The target was a 4-oxalocrotonate tautomerase-like domain-containing protein from Actinomycetes.

Target sequence: MPHLILYAHEPDLATKEAALIAALTDAIVEVYGEWARADAVVQLVGLAPGRWGIGGAPAKNPAPRVTFGIRDGVFARPDGPEILAALARNVTDAIASVLGEKHRAGTTIEFVGAPDGRTAVAGALVSP

Starting nanobody, numbered sequentially rather than by an antibody scheme: EVQLVESGGGVVQPGGSLRLSCAASGFIVSNYIMSWVRQAPGKGPEWVSSIIAYSGRQIYADSVKGRFTISRDNSKNTLYLQMNSLRPEDTALYYCAKEQSEDLTPDYSSQGTLVTVSS

Modelled complex:
């Protein structure tokens, strides 16, 4: 299950939440395929002004940060690096189109893999 | 019911060309990442090429770049592999695979079509 958490300055998210969730979901589906639409989870976390620190000080205009959770098997694929590059491109494009082009250059995405046996659903560990 | 049926294999001389087809039923090929994988006699599977969903960006193994082209025809719901400048080391059983699930593990593969490159 693809799981994307976007962290952004709260004023940048205001009034754009639904459009951003739709665009980020489309970004994932364009790479993975339509099966991913029903399973994709997109969460938006808005940080109030003063709560985003860079270099030891509150940032005035922090760019969005994304944590993108996937299964470790994607990293092991021979085409994995190019799949990740496509996801990074599409997610960054979605952010820039909805939140504004000024956010593109600073957008950061971290892909985080879950190894087999380290995901549980409804209290049960999921097999690969 | 999901089915993948390959065709187009055969015996060719080095430097020759073949076009493999993978006819799909039970799903739309452009909605999934589709792959070609080959297995030479006595060896493990080797990924050859992928085409990602919707946008159709093609990805190739280094060993086949510039010689092979993956494509699809949505009107025929068919995946293709055009193989040019064939070499003896391309001899293998070629499969197509439908990719789905959150780790993109193939959930269905076909029986394959044999390509033999020899004099």
């Amino acid at each position: 299950m693809p799981h994307l958490i976007l962290y952004a300055h709260e004023p940048d998210l205001a009034t754009k939440e639904a459009a951003l969730i739709a665009a980020l979901t489309d970004a994932i589906v364009e790479v993975y395929g339509e099966w991913a639409r029903a399973d994709a989870v997109v969460q938006l976390v808005g940080l109030a002004p003063g709560r985003w620190g860079i270099g030891g000080a509150p940032a005035k205009n922090p760019a969005p940060r994304v944590t993108f959770g996937i299964r470790d098997g994607v990293f092991a694929r021979p085409d994995g690096p190019e799949i990740l590059a496509a996801l990074a491109r599409n997610v960054t494009d979605a952010i820039a189109s909805v939140l504004g082009e000024k956010h593109r250059a600073g957008t950061t995405i971290e892909f985080v893999g879950a190894p087999d046996g380290r995901t549980a659903v409804a209290g049960a560990l999921v097999s690969p | 019911e999901v089915q993948l049926v390959e065709s187009g294999g055969g015996v060719v001389q080095p430097g020759g060309s073949l076009r493999l087809s993978c006819a799909a039923s039970g799903f739309i090929v452009s909605n999934y990442i589709m792959s070609w994988v080959r297995q030479a006699p006595g060896k493990g599977p080797e990924w050859v090429s992928s085409i990602i969903a919707y946008s159709g960006r093609q990805i190739y193994a280094d060993s086949v770049k510039g010689r092979f082209t993956i494509s699809r025809d949505n009107s025929k719901n068919t995946l293709y592999l055009q193989m040019n400048s064939l070499r003896p080391e391309d001899t293998a059983l070629y499969y197509c695979a439908k990719e789905q699930s959150e780790d993109l593990t193939p959930d269905y593969s076909s029986q394959g079509t044999l390509v033999t490159v020899s004099s």

Nothing here was measured; every structure and binding outcome is a prediction.

## Trial 1: A53S/I59L

Binding-wise, the A53S/I59L variant was predicted to be badly impaired. In the starting binder, A53 made a backbone-to-backbone hydrogen bond with target V31, and I59 lay against target D79 and E82. The variant could not be placed reliably on the target, so we cannot tell which mutation did the damage. The start remained our incumbent, the design to beat.

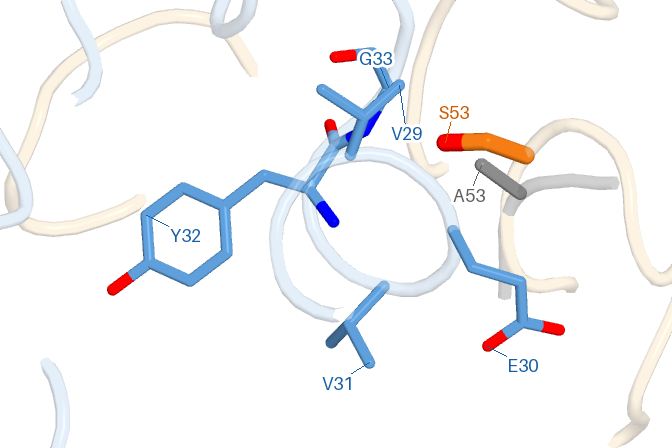
A53S is shown beside target V29 through G33, with the old side chain in gray, the new one in orange and the target's residues in blue. In every panel, a dashed line is a polar contact in that particular model; the text follows the consensus of the predictions, so the two can differ.

## Trial 2: N31S/I52Y

N31S/I52Y left the nanobody a far weaker predicted binder, with no dependable pose. Binder N31 had rested on target E34 and bonded to its backbone, while I52 only grazed target E30, V31 and A86. A tyrosine ring may have been too large for that space, though N31S could share the blame.

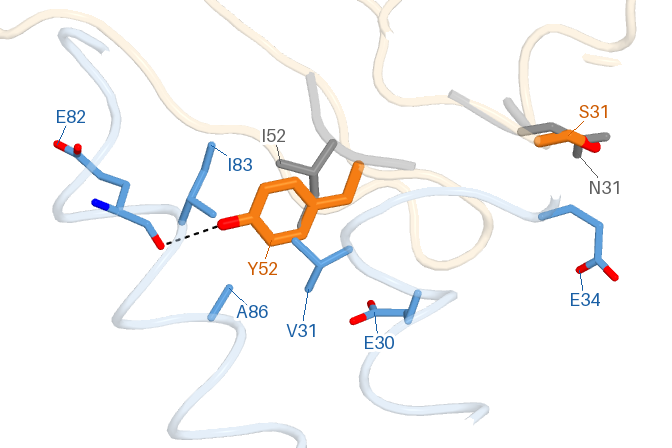
I52Y and N31S appear with target E30, V31, E34, E82, I83 and A86.

## Trial 3: S50P/S101G/L104F

Variant S50P/S101G/L104F behaved in the calculations as a severely compromised binder, and its position on the target became uncertain. Binder S50 had hydrogen-bonded to target D79, and proline has no hydroxyl to offer. Binder L104 had nestled against target V74 and R77, where a rigid ring might fit poorly. Either could explain the loss, but neither was isolated.

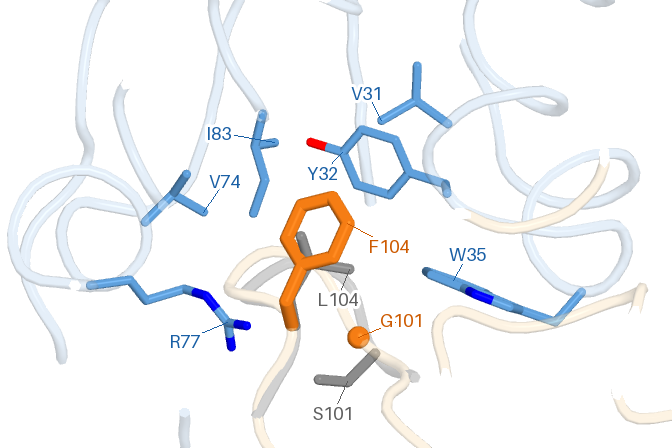
L104F and S101G are drawn with target V31, Y32, W35, V74, R77 and I83.

## Trial 4: R57V/S101G

Once the binder acquired R57V/S101G, the complex was expected to be much more stable. Binder R57 had held its positive charge close to target R89; the neutral valine merely brushed that residue. Binder position 101 skimmed target W35 both before and after. Elsewhere, binder S55 and D103 gained hydrogen bonds to the backbones of target E30 and G73, respectively, while A53 lost its bond to target V31.

Relief of charge repulsion is a natural reading, and glycine may also have let its loop settle differently. We cannot divide the credit, and both mutations went into the new incumbent.

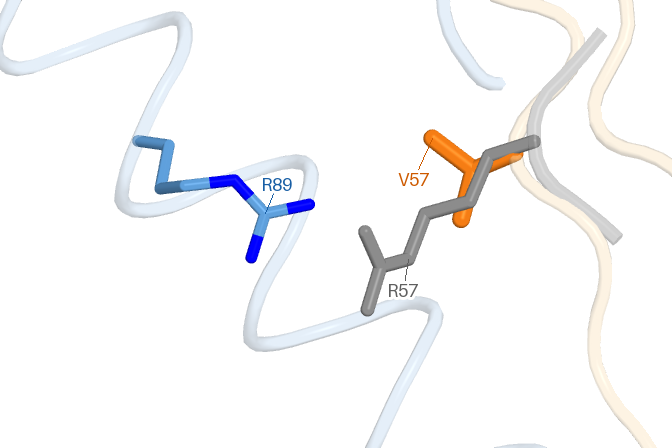
R57V is shown next to target R89.

## Trial 5: S50G/I52W/S55H

For binding, the S50G/I52W/S55H variant was predicted to be heavily impaired, and no trustworthy pose emerged. Glycine removed the binder hydroxyl that had engaged target D79. Tryptophan added considerable bulk where I52 had leaned on target V31, and histidine replaced a serine whose backbone had bonded to target E30. Any of these could have mattered.

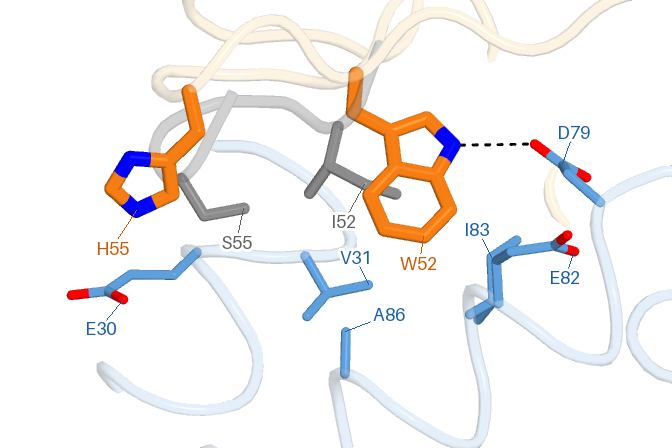
I52W and S55H appear with target E30, V31, D79, E82, I83 and A86.

## Trial 6: I52H/D103N

I52H/D103N made the nanobody a weaker binder in the model. Binder H52 kept the contact with target V31 and reached target I83. Binder N103 preserved the hydrogen bond to the backbone of target G73 while removing a negative charge near target D116. Those changes look favorable, so the contacts did not explain the loss. Partly burying a polar histidine against hydrophobic residues was one possible cost.

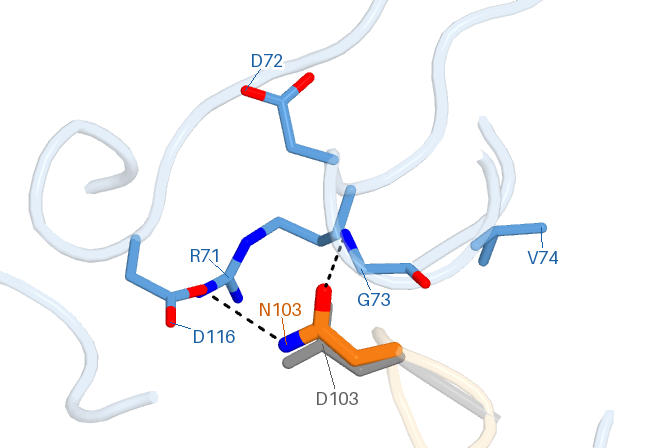
D103N is drawn among target R71, D72, G73, V74 and D116.

## Trial 7: I52M/E99W/Q100I

Variant I52M/E99W/Q100I was modelled as a much poorer binder, without a convincing placement. In the incumbent, E99 formed a salt bridge with target R77, Q100 rested on target W35, and I52 touched target V31. Trading the salt bridge for a large, uncharged ring is the obvious suspect, although that mutation was never tried alone.

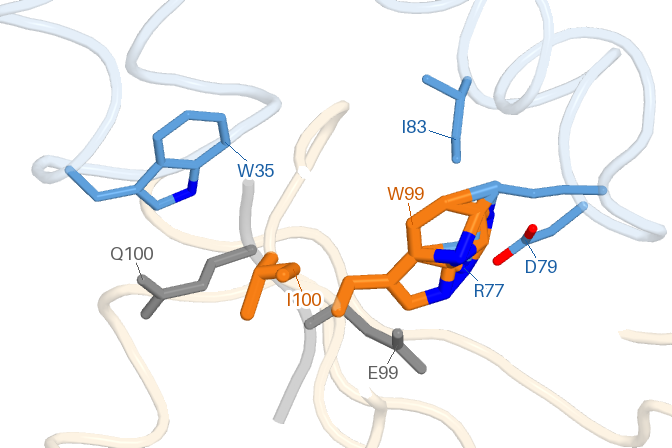
E99W and Q100I are shown with target W35, R77, D79 and I83.

## Trial 8: G101F

With G101F in the binder, the complex was predicted to be less stable. Glycine had only grazed target W35, whereas phenylalanine packed against target Y32, V74, R77 and I83. Notice that binder L104 already covered that patch in the incumbent. Meanwhile, binder E102 lost a salt bridge to target R71, and D103 lost its hold on target G73. The ring apparently gained its contacts by displacing the neighboring stretch of loop.

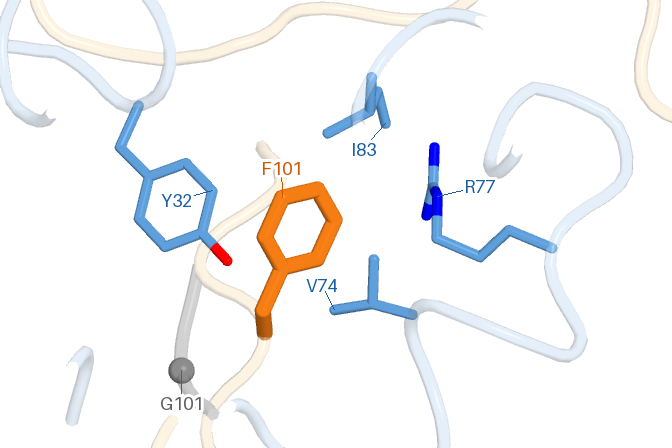
G101F appears with target Y32, V74, R77 and I83, with the old binder laid onto the new pose.

## Trial 9: A53L/L104D

In predicted binding, the A53L/L104D variant was greatly impaired, and its pose was unresolved. Binder A53 had sat lightly along target V29 through G33, where leucine may have lacked room. Binder L104 had covered target Y32, W35, V74, R77 and I83. Despite the arginine, that patch is mostly hydrophobic and probably a poor home for a short, charged aspartate.

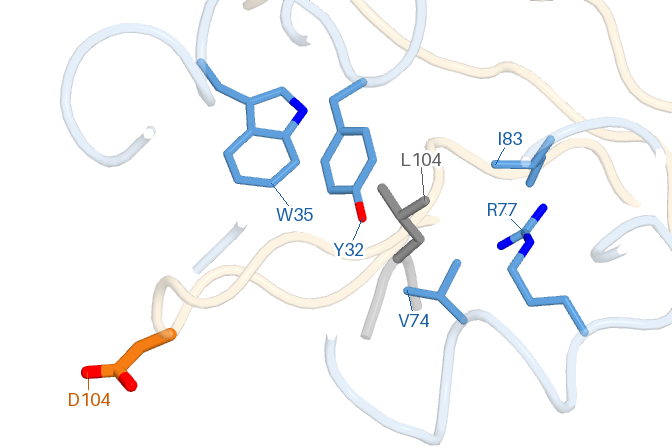
L104D is shown against target Y32, W35, V74, R77 and I83, with the variant laid onto the earlier design's pose.

## Trial 10: I52L

I52L left the nanobody a stronger predicted binder. Isoleucine had pressed on target V31, while leucine made only light contact with target V31, I83 and A86. Nearby, binder A53 regained its backbone hydrogen bond to target V31, and S55 settled against target E30. Moving the side chain's branch one carbon outward plausibly let this loop sit more comfortably. I52L joined the incumbent.

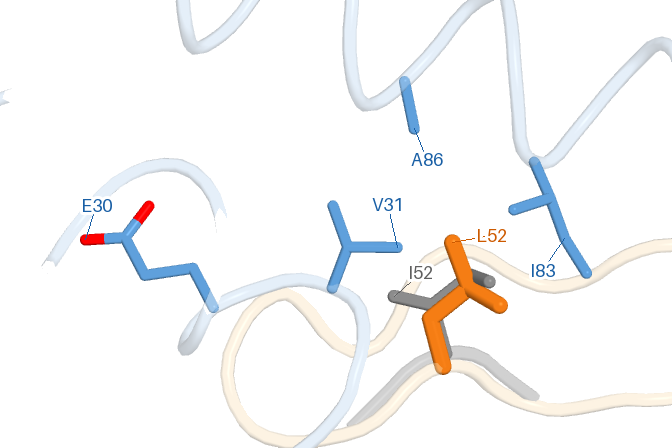
I52L is drawn beside target E30, V31, I83 and A86.

## Trial 11: G101L

Variant G101L behaved computationally as a badly compromised binder. Where glycine had skimmed target W35, leucine reached target Y32, V74, R77 and I83, just as phenylalanine had. Once again, binder D103 lost its hydrogen bond and packing with target G73. Both single mutations suggested that bulk at 101 disturbed the loop more than the extra packing could repay.

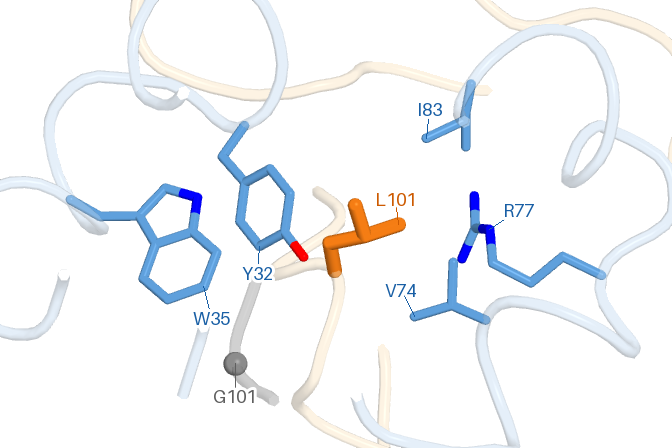
G101L appears with target Y32, W35, V74, R77 and I83, with the old binder superimposed on the new pose.

## Trial 12: Q100E/D103Y

When the binder took on Q100E/D103Y, the computed complex was less stable. Binder E100 lay on target W35, as glutamine had. At 103, tyrosine gave up the bond to target G73 and removed the like charge near target D116; it hydrogen-bonded instead to target R71 and packed against target R71 and P128. The contacts did not reveal why this exchange fell short, and the incumbent stayed.

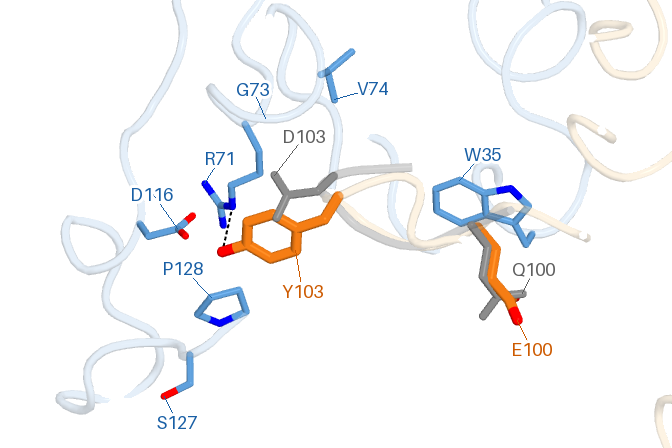
D103Y and Q100E are shown with target residues including W35, R71, G73, D116 and P128.

## Trial 13: Q100E/D103Y/D107K

Binding-wise, the Q100E/D103Y/D107K variant was predicted to be improved. Binder E100 and Y103 made the same contacts as in the previous trial, and S55 no longer packed against target E30. The only sequence difference from that trial was D107K, so it accounted for the reversal in this background.

Yet neither aspartate nor lysine at 107 touched the target consistently. Longer-range electrostatics or an effect on loop shape might be responsible, but that is conjecture. All three mutations were carried forward.

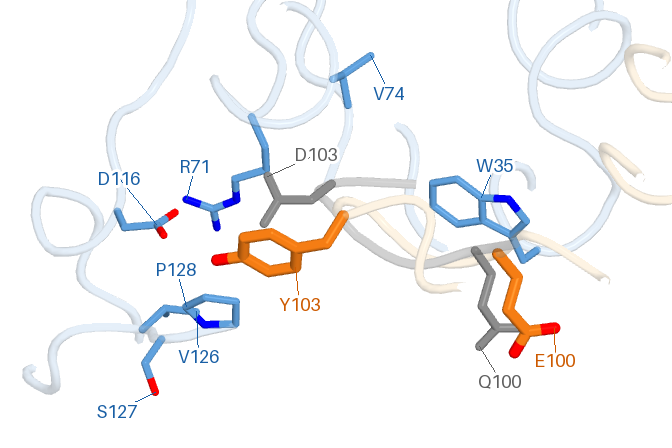
D103Y and Q100E are drawn with target W35, R71, V74, D116 and V126 through P128.

## Trial 14: S50R/G101E

S50R/G101E made the nanobody a far weaker binder by prediction, with no reliable docking position. Arginine might seem a good partner for target D79, but the small binder S50 already bonded and packed there, so space may have been short. Glutamate at 101 also added bulk and charge where larger side chains had fared poorly.

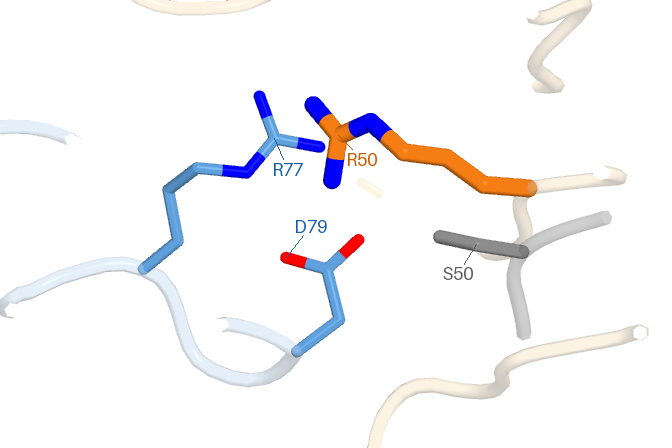
S50R appears beside target R77 and D79.

## Trial 15: L52I/I59L/Y103N

Variant L52I/I59L/Y103N was predicted to behave as a much poorer binder. Restoring isoleucine at 52 brought back the packing on target V31, and binder A53 again lacked its backbone bond to that residue, mirroring trial 10. Binder S55 also lost a hydrogen bond to target E30. Binder L59 still touched target D79 and E82, while N103 exchanged target R71 and P128 for bonds to target G73 and D116. The reversal at 52 probably contributed, but may not explain so large a drop.

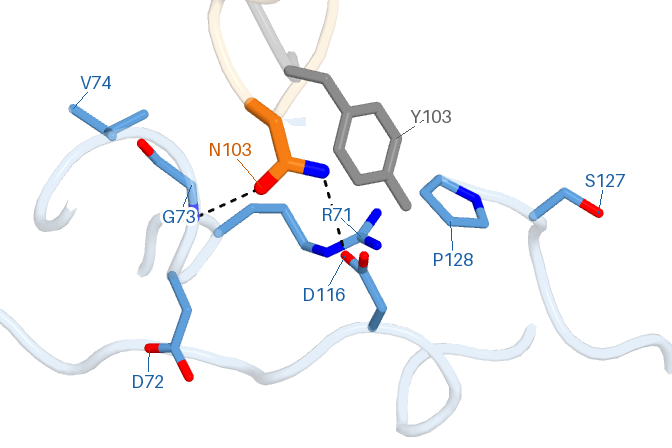
Y103N is shown among target R71 through V74, D116, S127 and P128.

## Trial 16: E100D/G101Y

With the binder carrying E100D/G101Y, the complex was expected to be far less stable. The shorter aspartate at 100 lost contact with target W35. Tyrosine at 101 covered target Y32, V74, R77 and I83, even hydrogen-bonding to that arginine. But binder E102 lost its salt bridge to target R71 and its bond to the backbone of target M1. This fitted the idea that bulk at 101 shifts the loop, although E100D may have added to the cost.

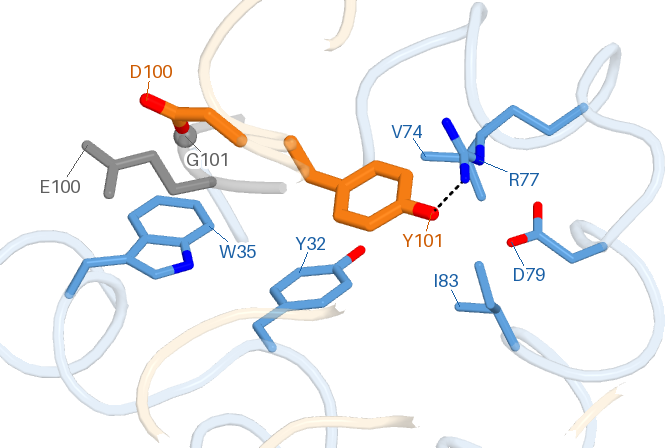
G101Y and E100D are drawn with target Y32, W35, V74, R77, D79 and I83.

## The design and its interface

The best design was the incumbent from trial 13, carrying I52L/R57V/Q100E/S101G/D103Y/D107K. It was predicted to bind far better than the start, with a confidently modelled interface.

Its sequence: EVQLVESGGGVVQPGGSLRLSCAASGFIVSNYIMSWVRQAPGKGPEWVSSILAYSGVQIYADSVKGRFTISRDNSKNTLYLQMNSLRPEDTALYYCAKEEGEYLTPKYSSQGTLVTVSS

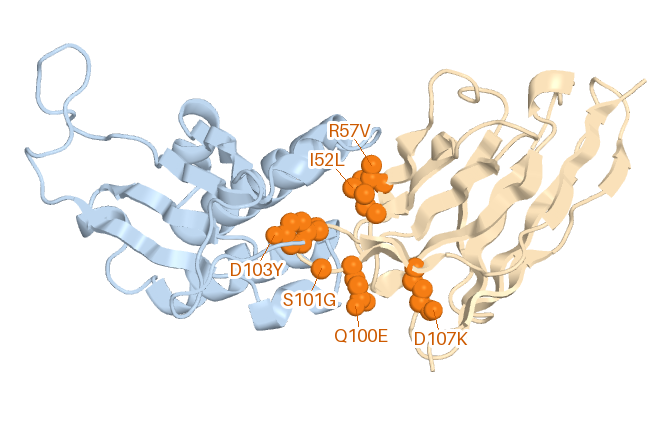
The whole final complex is shown with the target in pale blue, the binder in pale orange and the side chains that differ from the start as orange spheres.

So what did this target want? Along target V29 through E34, the predictions favored backbone hydrogen bonds from binder N31, A53, Y54 and S55, with leucine preferred at 52. Around target P78, D79 and E82, the best design kept binder W47 and I59 for packing and a small hydroxyl at 50. Opposite target R89, a neutral residue at binder 57 appeared preferable to a positive one.

In the binder's long third loop, the favored arrangement had acidic residues at 99 and 102 paired with target R77 and R71, a side chain at 100 long enough to reach target W35, and a hydrophobic leucine at 104 against target Y32, V74 and R77. Glycine suited binder position 101, while E100 and Y103 came out ahead only alongside K107.

The predictions argued most directly against bulk at binder 101. Less certainly, because the mutations came in combination, they disfavored rings at 52, larger residues at 53, and replacing binder S50, I59, E99 or L104. Above all, they favored side chains that left their neighbors' hydrogen bonds and salt bridges intact.